Designing a nanobody against an Hpt domain-containing protein

A binder for this site on an Hpt domain-containing protein from Burkholderiales has to cover helices rich in leucine and alanine while accommodating the arginines and glutamate among them. Burying nonpolar surface is favorable, but taking water away from a charge is costly unless a polar partner replaces it. All structures and binding effects described here are computed, not measured at the bench.

Target sequence: MPSSIELDAGQLARLRALDRDGRLLGRLATAFEHLLEGQQPRLAAARAEPPDRAALREAMHMLKSATRELGALHLAARCERLEQQDEGLDLHAELASFDTELAALRAALKRMTP

Starting nanobody: QVQLVESGGGSVQAGGSLRLSCAASGSLDFGLLEGWFRQAPGKEREGVAALSRNFGLAYYADSVKGRFTVSLDNAKNTVYLQMNSLKPEDTALYYCAAFKLRWSRGKIKITALYWGQGTQVTVSA

This is the structural model for those sequences.
């Protein structure tokens, strides 16, 4: 588990004063939801029979970068595996885990929006 | 470690323009957001603009909307702040900043904050 990596109290106070209304992090949360909305057609195609693997790859490419920027490192690594789709990847299991992790991230982001 | 170097500051008359640059180097791995802050004498440091390349988001303080534009040159790893229609109240030391974000245990936290040395902008009436 990562240790608690926090700025010292003085730096945290300076940071909070600079983003006093919380709009920076809240706008990131809103922007992530808009990005995700834009990927929904590709994600739906990825779950069709047969799965549209190219659509999945494109969606995961976009989400990998976005989750990395938010520091969601475990989810970003899953996006990378789903993008690469190497032989032996359990696509169903990876997508199920992706759904669970994404839901958790979205809940955390929702708590950050004003 | 992330190192940030600002440049492009100077003195201009009200109504003029300046372009600030922030070159970033070092450990530029993931989770990094970039922005501009400023501090006038006797005032608290305030956010001016922020950039997210992956979300296509540029945030601007209300006082600079429509006058300032933030942009990124990926090849040079440099963020720019174009400042137009400058006013005396824009006079300040301008800092480039970078923050790392981390999602862990159900929260998104800022885990590091890097500042440049600052570049002075002076706007005469």
């Amino acid at each position: 588990m990562p240790s608690s990596i926090e700025l010292d109290a003085g730096q945290l106070a300076r940071l909070r004063a600079l983003d006093r209304d919380g709009r920076l992090l809240g706008r990131l949360a809103t922007a992530f939801e808009h990005l995700l909305e834009g990927q929904q057609p590709r994600l739906a195609a990825a779950r069709a029979e047969p799965p549209d693997r190219a659509a999945l790859r494109e969606a995961m490419h976009m989400l990998k970068s976005a989750t990395r920027e938010l520091g969601a490192l475990h989810l970003a690594a899953r996006c990378e595996r789903l993008e690469q789709q190497d032989e032996g990847l359990d696509l169903h299991a990876e997508l199920a885990s992706f759904d669970t992790e994404l839901a958790a991230l979205r809940a955390a982001l929702k708590r950050m929006t004003p | 470690q992330v190192q940030l170097v600002e440049s492009g500051g100077g003195s201009v008359q009200a109504g003029g323009s300046l372009r600030l640059s922030c070159a970033a180097s070092g450990s530029l791995d993931f989770g990094l957001l970039e922005g501009w802050f400023r501090q006038a004498p006797g005032k608290e440091r305030e956010g001016v603009a922020a950039l997210s390349r992956n979300f296509g988001l540029a945030y601007y303080a209300d006082s600079v909307k429509g006058r300032f534009t933030v942009s990124l040159d990926n090849a040079k790893n440099t963020v720019y702040l174009q400042m137009n229609s400058l006013k005396p109240e824009d006079t300040a030391l301008y800092y480039c900043a970078a923050f790392k974000l981390r999602w862990s245990r159900g929260k998104i936290k800022i885990t590091a904050l890097y500042w440049g040395q600052g570049t002075q902008v002076t706007v005469s009436a």

Numbering is sequential along each chain and follows no antibody scheme. Every mutation is in the binder and is made on the template, the best design so far.

Round 1, L101V in CDR3, gives a poorer predicted binder. The leucine rests against target L70, whereas the valine variant cannot be placed reliably. A shorter, beta-branched side chain may fail to reach that surface.

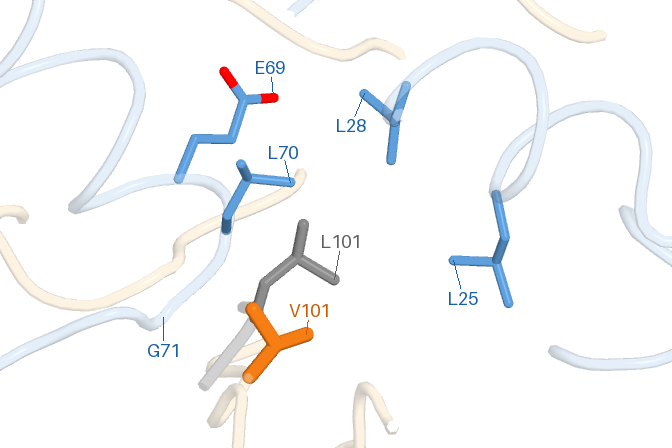
L101V beside target L25, L28 and L70, with the old side chain gray, the new one orange and target residues blue. Each close-up shows one of several predicted models, with close polar atoms joined by dashes; some don't hold up in repeat predictions, and the text doesn't count them.

Round 2, G106S in CDR3, leaves predicted affinity about the same. Either residue hydrogen bonds to target R111 through the backbone, which may explain the tolerance. The template keeps glycine.

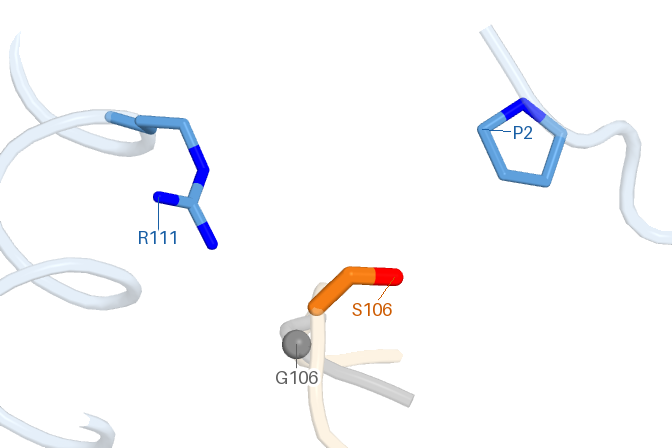
G106S with target P2 and R111.

In round 3, F30L in CDR1 has no clear effect on predicted binding. Phenylalanine lies against target R68 and L73, while leucine only grazes R68, and binder G31 loses its backbone hydrogen bond to that arginine. These contacts seem to contribute little. The template is unchanged.

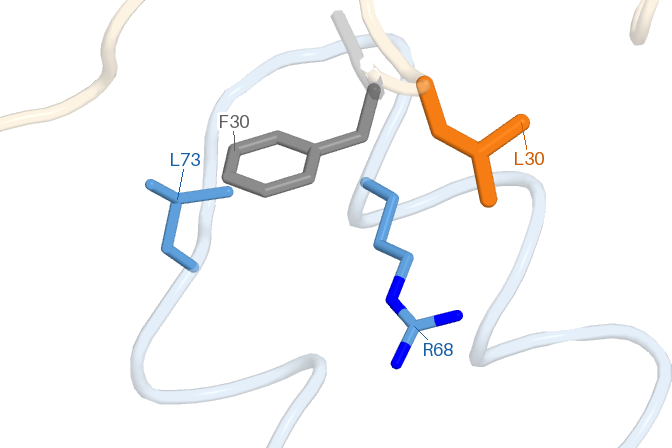
F30L with target R68 and L73.

Round 4, N54D+L101W, is predicted to weaken binding. In the template, N54 of CDR2 hydrogen bonds to target E69; the variant has no dependable binding geometry. Aspartate could repel that glutamate, and tryptophan could crowd target L70, but their effects cannot be separated.

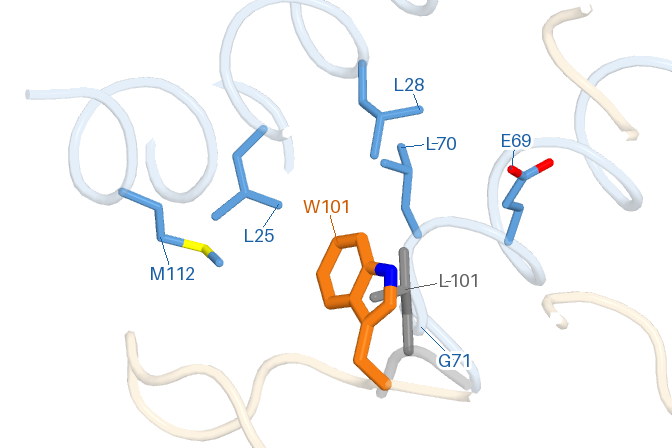
L101W with target L25, L28, L70 and M112.

With S52P+L57I+L101I in round 5, predicted affinity decreases. No trustworthy complex emerges, so the cause is uncertain. In CDR2, proline removes the hydroxyl that bonds to target E69. The isoleucines reshape side chains that meet target R27 and L28 (binder position 57) and target L70 (position 101).

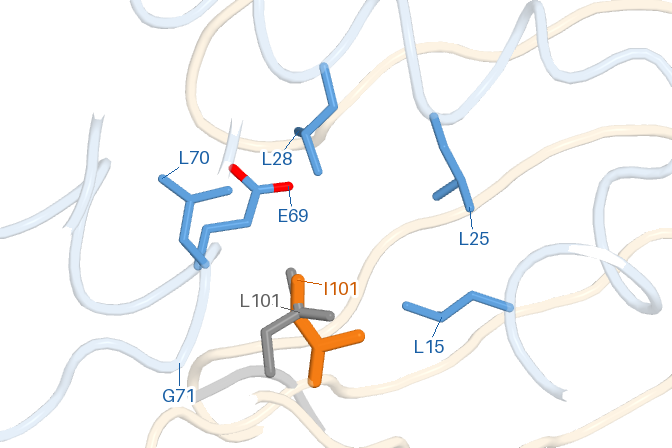
L101I with target L15, L25, L28 and L70.

Round 6, N54A, is predicted to strengthen binding and becomes the template. Alanine gives up asparagine's side-chain hydrogen bond to target E69, yet retains the backbone bond and the packing against target S65 and E69. The amide's bond may not have repaid the cost of shedding its water.

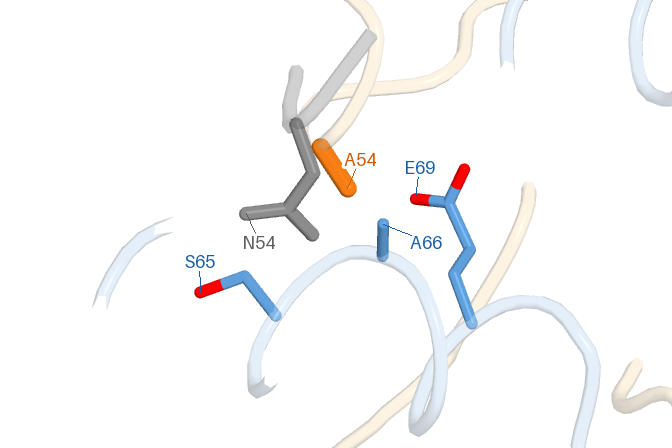
N54A with target S65, A66 and E69.

Round 7, F55L in CDR2, yields a better predicted binder and is carried forward. Phenylalanine contacts target L28, A31, F32, L35, A66 and L70. Leucine stays in this nonpolar pocket without reaching L35 or L70. Lost contacts do not explain a gain, though the smaller side chain may fit with less strain.

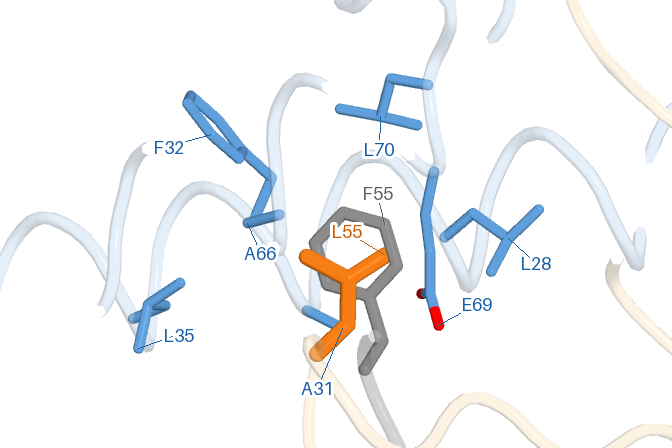
F55L among target L28, A31, F32, L35, A66 and L70.

In round 8, L55K is expected to reduce affinity sharply. Leucine's fit against target L28, A31, F32 and A66 gives way to a complex that cannot be modelled with confidence. The likely problem is burying a charge among nonpolar groups, and leucine stays.

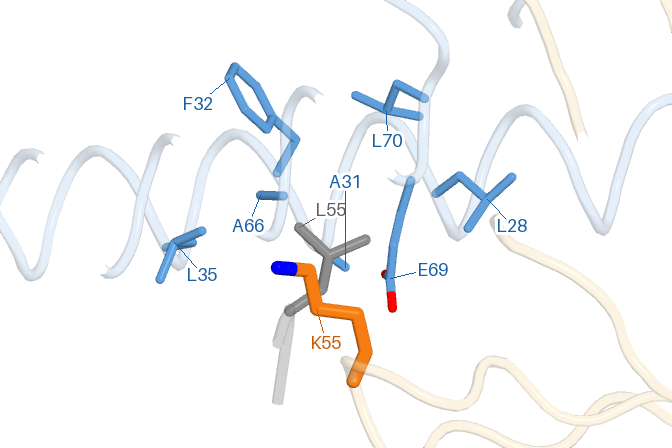
L55K among target L28, A31, F32 and A66.

Round 9, A54G+I110V, produces a poorer predicted binder. Glycine keeps the backbone bond to target E69 but loses alanine's packing on target S65 and E69. In CDR3, I110 makes backbone hydrogen bonds to target Q11 and R14 and touches target R14, L15 and L18. Valine here lacks those bonds and meets target L7 and L15. Either mutation could be responsible.

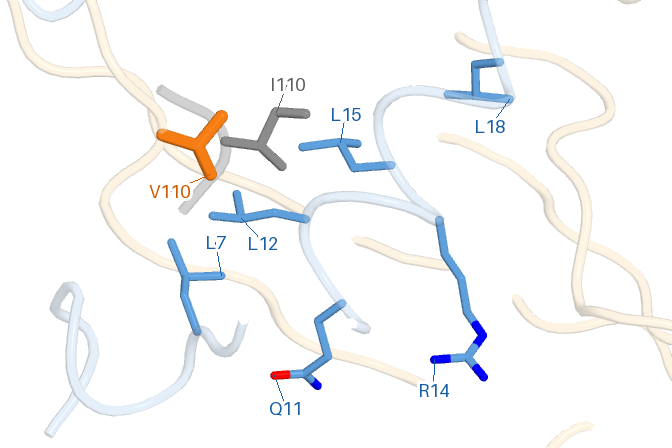
I110V with target L7, Q11, R14, L15 and L18.

Predicted affinity decreases with S52M+R105L+K107S in round 10. Methionine trades serine's hydrogen bond to target E69 for packing on target L28 and E69, while binder L55 and L57 lose touch with that leucine. CDR3 positions 105 and 107 have no lasting target contact before or after, so suspicion falls on S52M, without proof.

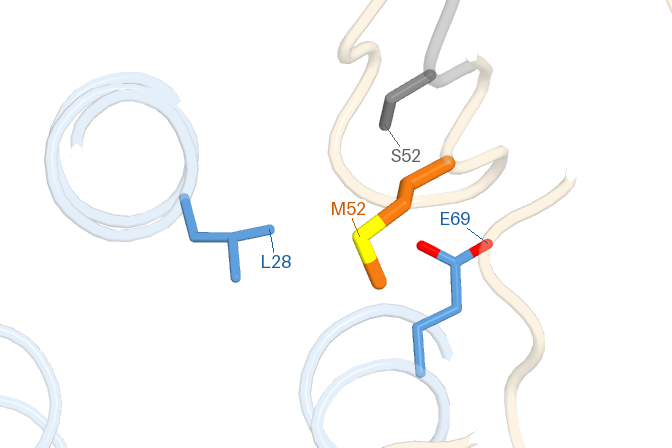
S52M with target L28 and E69.

Round 11, R53E+R102L+I110V, is expected to enhance affinity, and all three mutations enter the template. Binder position 53 in CDR2 still only brushes target E69, and position 102 in CDR3 still lies on target L73, a natural partner for leucine. Valine preserves the packing on target R14, L15 and L18 and the backbone bond to target Q11. Removing positive charge may suit this arginine-rich site, but no single mutation can be credited. The tolerance of valine here hints that glycine was the liability in round 9.

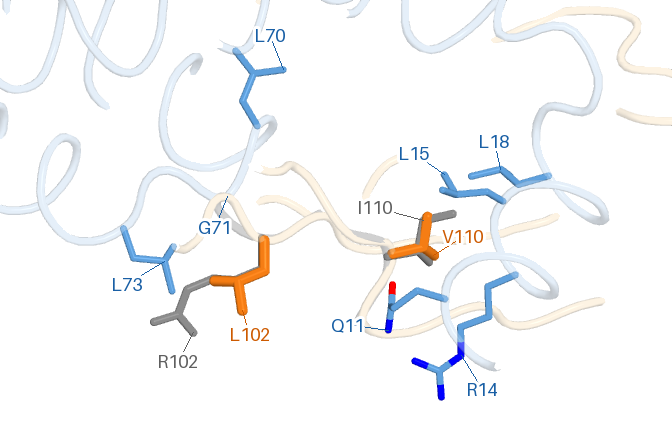
I110V and R102L with target Q11, R14, L15, L18 and L73.

With W103F+A112E in round 12, predicted affinity increases, and both CDR3 mutations are kept. Phenylalanine reproduces tryptophan's packing on target A72, A104, L105 and A108 and its backbone bond to target G71. Binder position 112 goes from skimming target R14 to no persistent contact, and binder L57 picks up target A31. These small differences leave the gain largely unexplained.

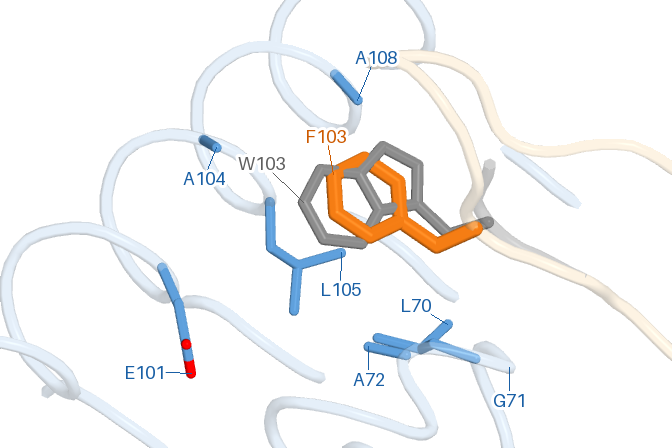
W103F with target G71, A72, A104, L105 and A108.

Round 13, F99L+G106F, gives a much poorer predicted binder. F99 in CDR3 spans target L18, L24 and L28, of which leucine reaches only L18. The new phenylalanine at 106 keeps the backbone bond to target R111 and adds contact with target A104. Uncovering the leucine cluster is a plausible cause, although replacing a flexible glycine could also distort the loop.

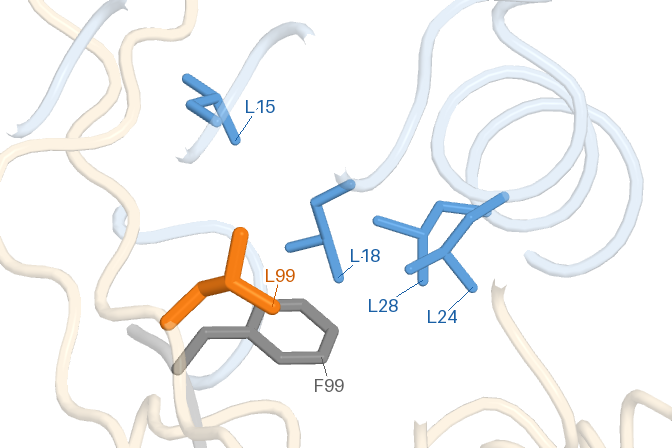
F99L with target L15, L18, L24 and L28.

In round 14, F103M leaves predicted binding essentially unchanged. Methionine covers the same target A72, A104, L105 and A108 and holds the backbone bond to target G71, suggesting that this patch needs nonpolar bulk but no ring. The template retains phenylalanine.

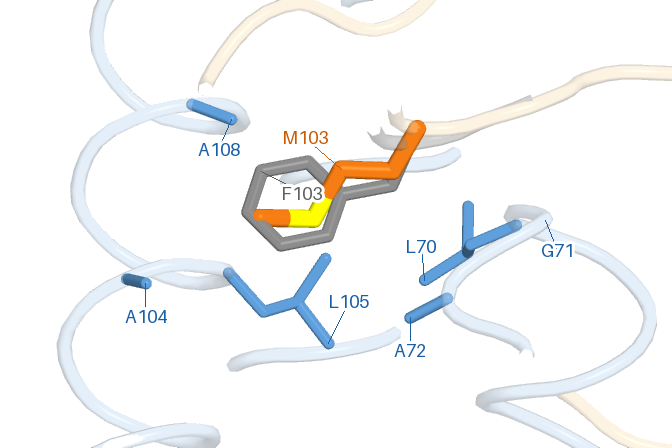
F103M with target G71, A72, A104, L105 and A108.

Round 15, S52A+L113I, is expected to reduce affinity. Alanine cannot make serine's hydrogen bond to target E69. In CDR3, position 113 moves from target R14 and L18 to target L7 and L15 as the nanobody shifts. The result fits a role for the serine hydroxyl, though position 52 has not been changed alone.

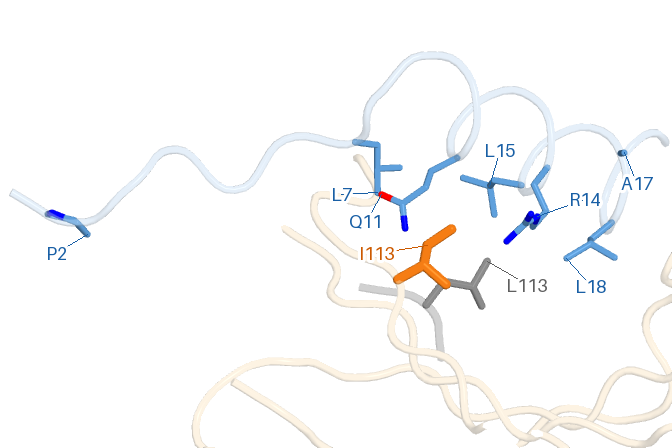
L113I with target L7, R14, L15 and L18.

Round 16, F99L+F103I+I108V, is predicted to weaken binding greatly. All three CDR3 side chains shrink. Leucine at 99 only skims target L15 and L18. Isoleucine at 103 meets target L70 and L105 but leaves the neighboring alanines, and valine at 108 keeps target M112 while exchanging target L109 for L7. Poorer filling of the nonpolar surface is a likely cause; F99L, shared with round 13, is suspect but not isolated.

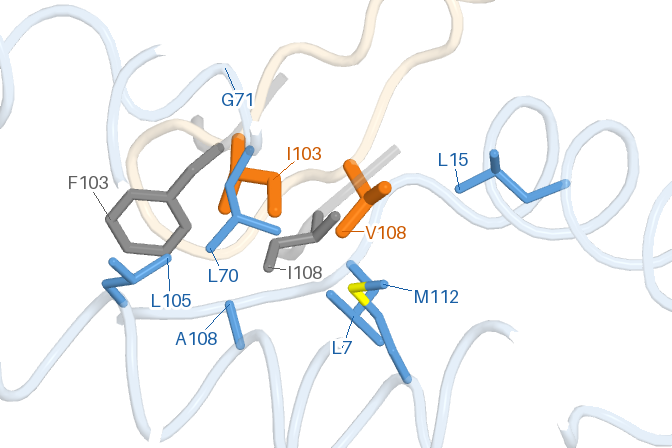
F103I and I108V with target L7, L70, G71, L105 and M112.

With I108D+L113A in round 17, predicted affinity decreases steeply. Isoleucine's packing on target L109 and M112 is replaced by a glancing contact between aspartate and target E6, a like charge. Alanine loses leucine's hold on target R14 and L18, and the nanobody repositions. Both mutations remove hydrophobic contact, so both may contribute.

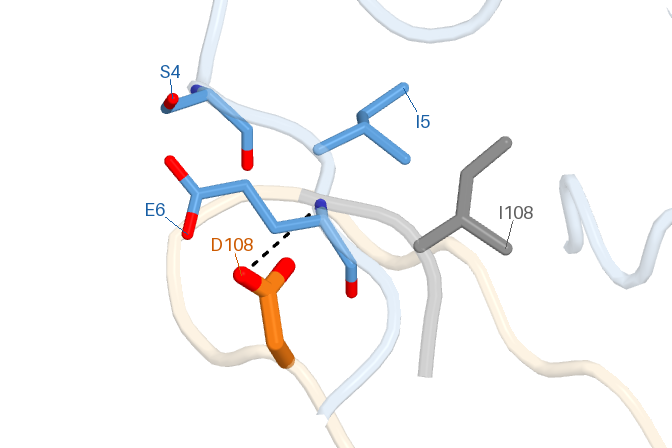
I108D near target S4, I5 and E6, with the old binder overlaid on the new pose.

Round 18, G31V in CDR1, makes a far poorer predicted binder. Glycine lightly touches target R68 and E69, while valine finds no stable partner. The binder shifts, its L33 losing target E69 and its L55 losing target L28. Glycine probably permits a backbone shape or close approach that valine cannot.

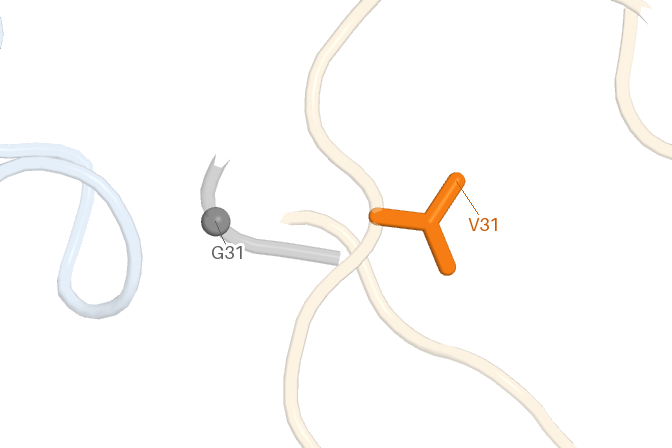
G31V, with the old binder overlaid on the new pose and no target residue near enough to draw.

In round 19, L101Y is expected to reduce affinity substantially. Tyrosine keeps leucine's contacts with target L25 and L70 and adds target L28, but binder E44, L57 and K109 lose their packing on target R20, A31 and Q11, respectively. The larger ring may wedge the surfaces apart or bury its hydroxyl without a partner.

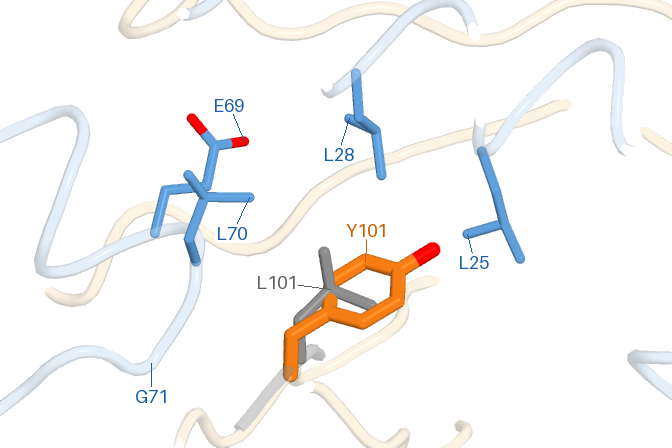
L101Y with target L25, L28 and L70.

The best design is the template from round 12, R53E+N54A+F55L+R102L+W103F+I110V+A112E. It is a far better predicted binder than the starting nanobody, and its interface is modelled with confidence.

Final sequence: QVQLVESGGGSVQAGGSLRLSCAASGSLDFGLLEGWFRQAPGKEREGVAALSEALGLAYYADSVKGRFTVSLDNAKNTVYLQMNSLKPEDTALYYCAAFKLLFSRGKIKVTELYWGQGTQVTVSA

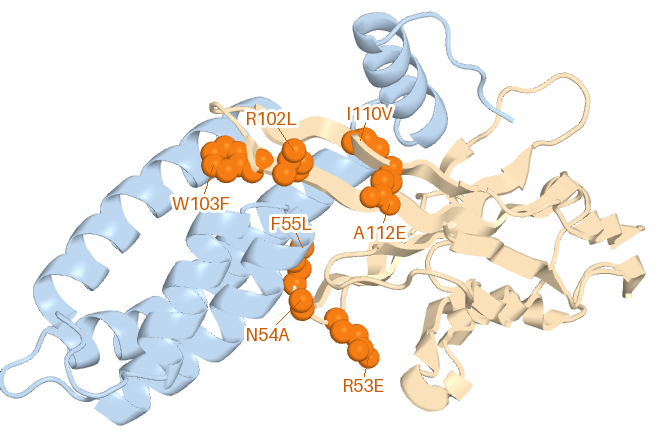
The final complex, with the target pale blue, the binder pale orange and side chains that differ from the start as orange spheres.

For this target, the predictions favor closely sized nonpolar side chains in CDR2 and CDR3. Binder position 55 prefers leucine to phenylalanine, and position 54 prefers alanine to asparagine. At 101, leucine does better than valine or tyrosine against target L25 and L70. Position 103 accepts phenylalanine or methionine. Evidence from combined mutations, which is less certain, supports keeping binder F99, I108 and L113 on the target's hydrophobic surface, with valine acceptable at 110.

Around this core, the favored design has a hydrogen bond from binder S52 to target E69, and backbone bonds from CDR3 to target Q11, R14, G71 and R111. Its framework residues E44 and D62 form salt bridges with target R20 and R23, though their value is untested. The predictions argue against a charge at binder position 55 and probably 108, valine in place of glycine at 31, and large aromatic rings at 101. In these models, how well a side chain fits appears to matter more than how many target residues it touches.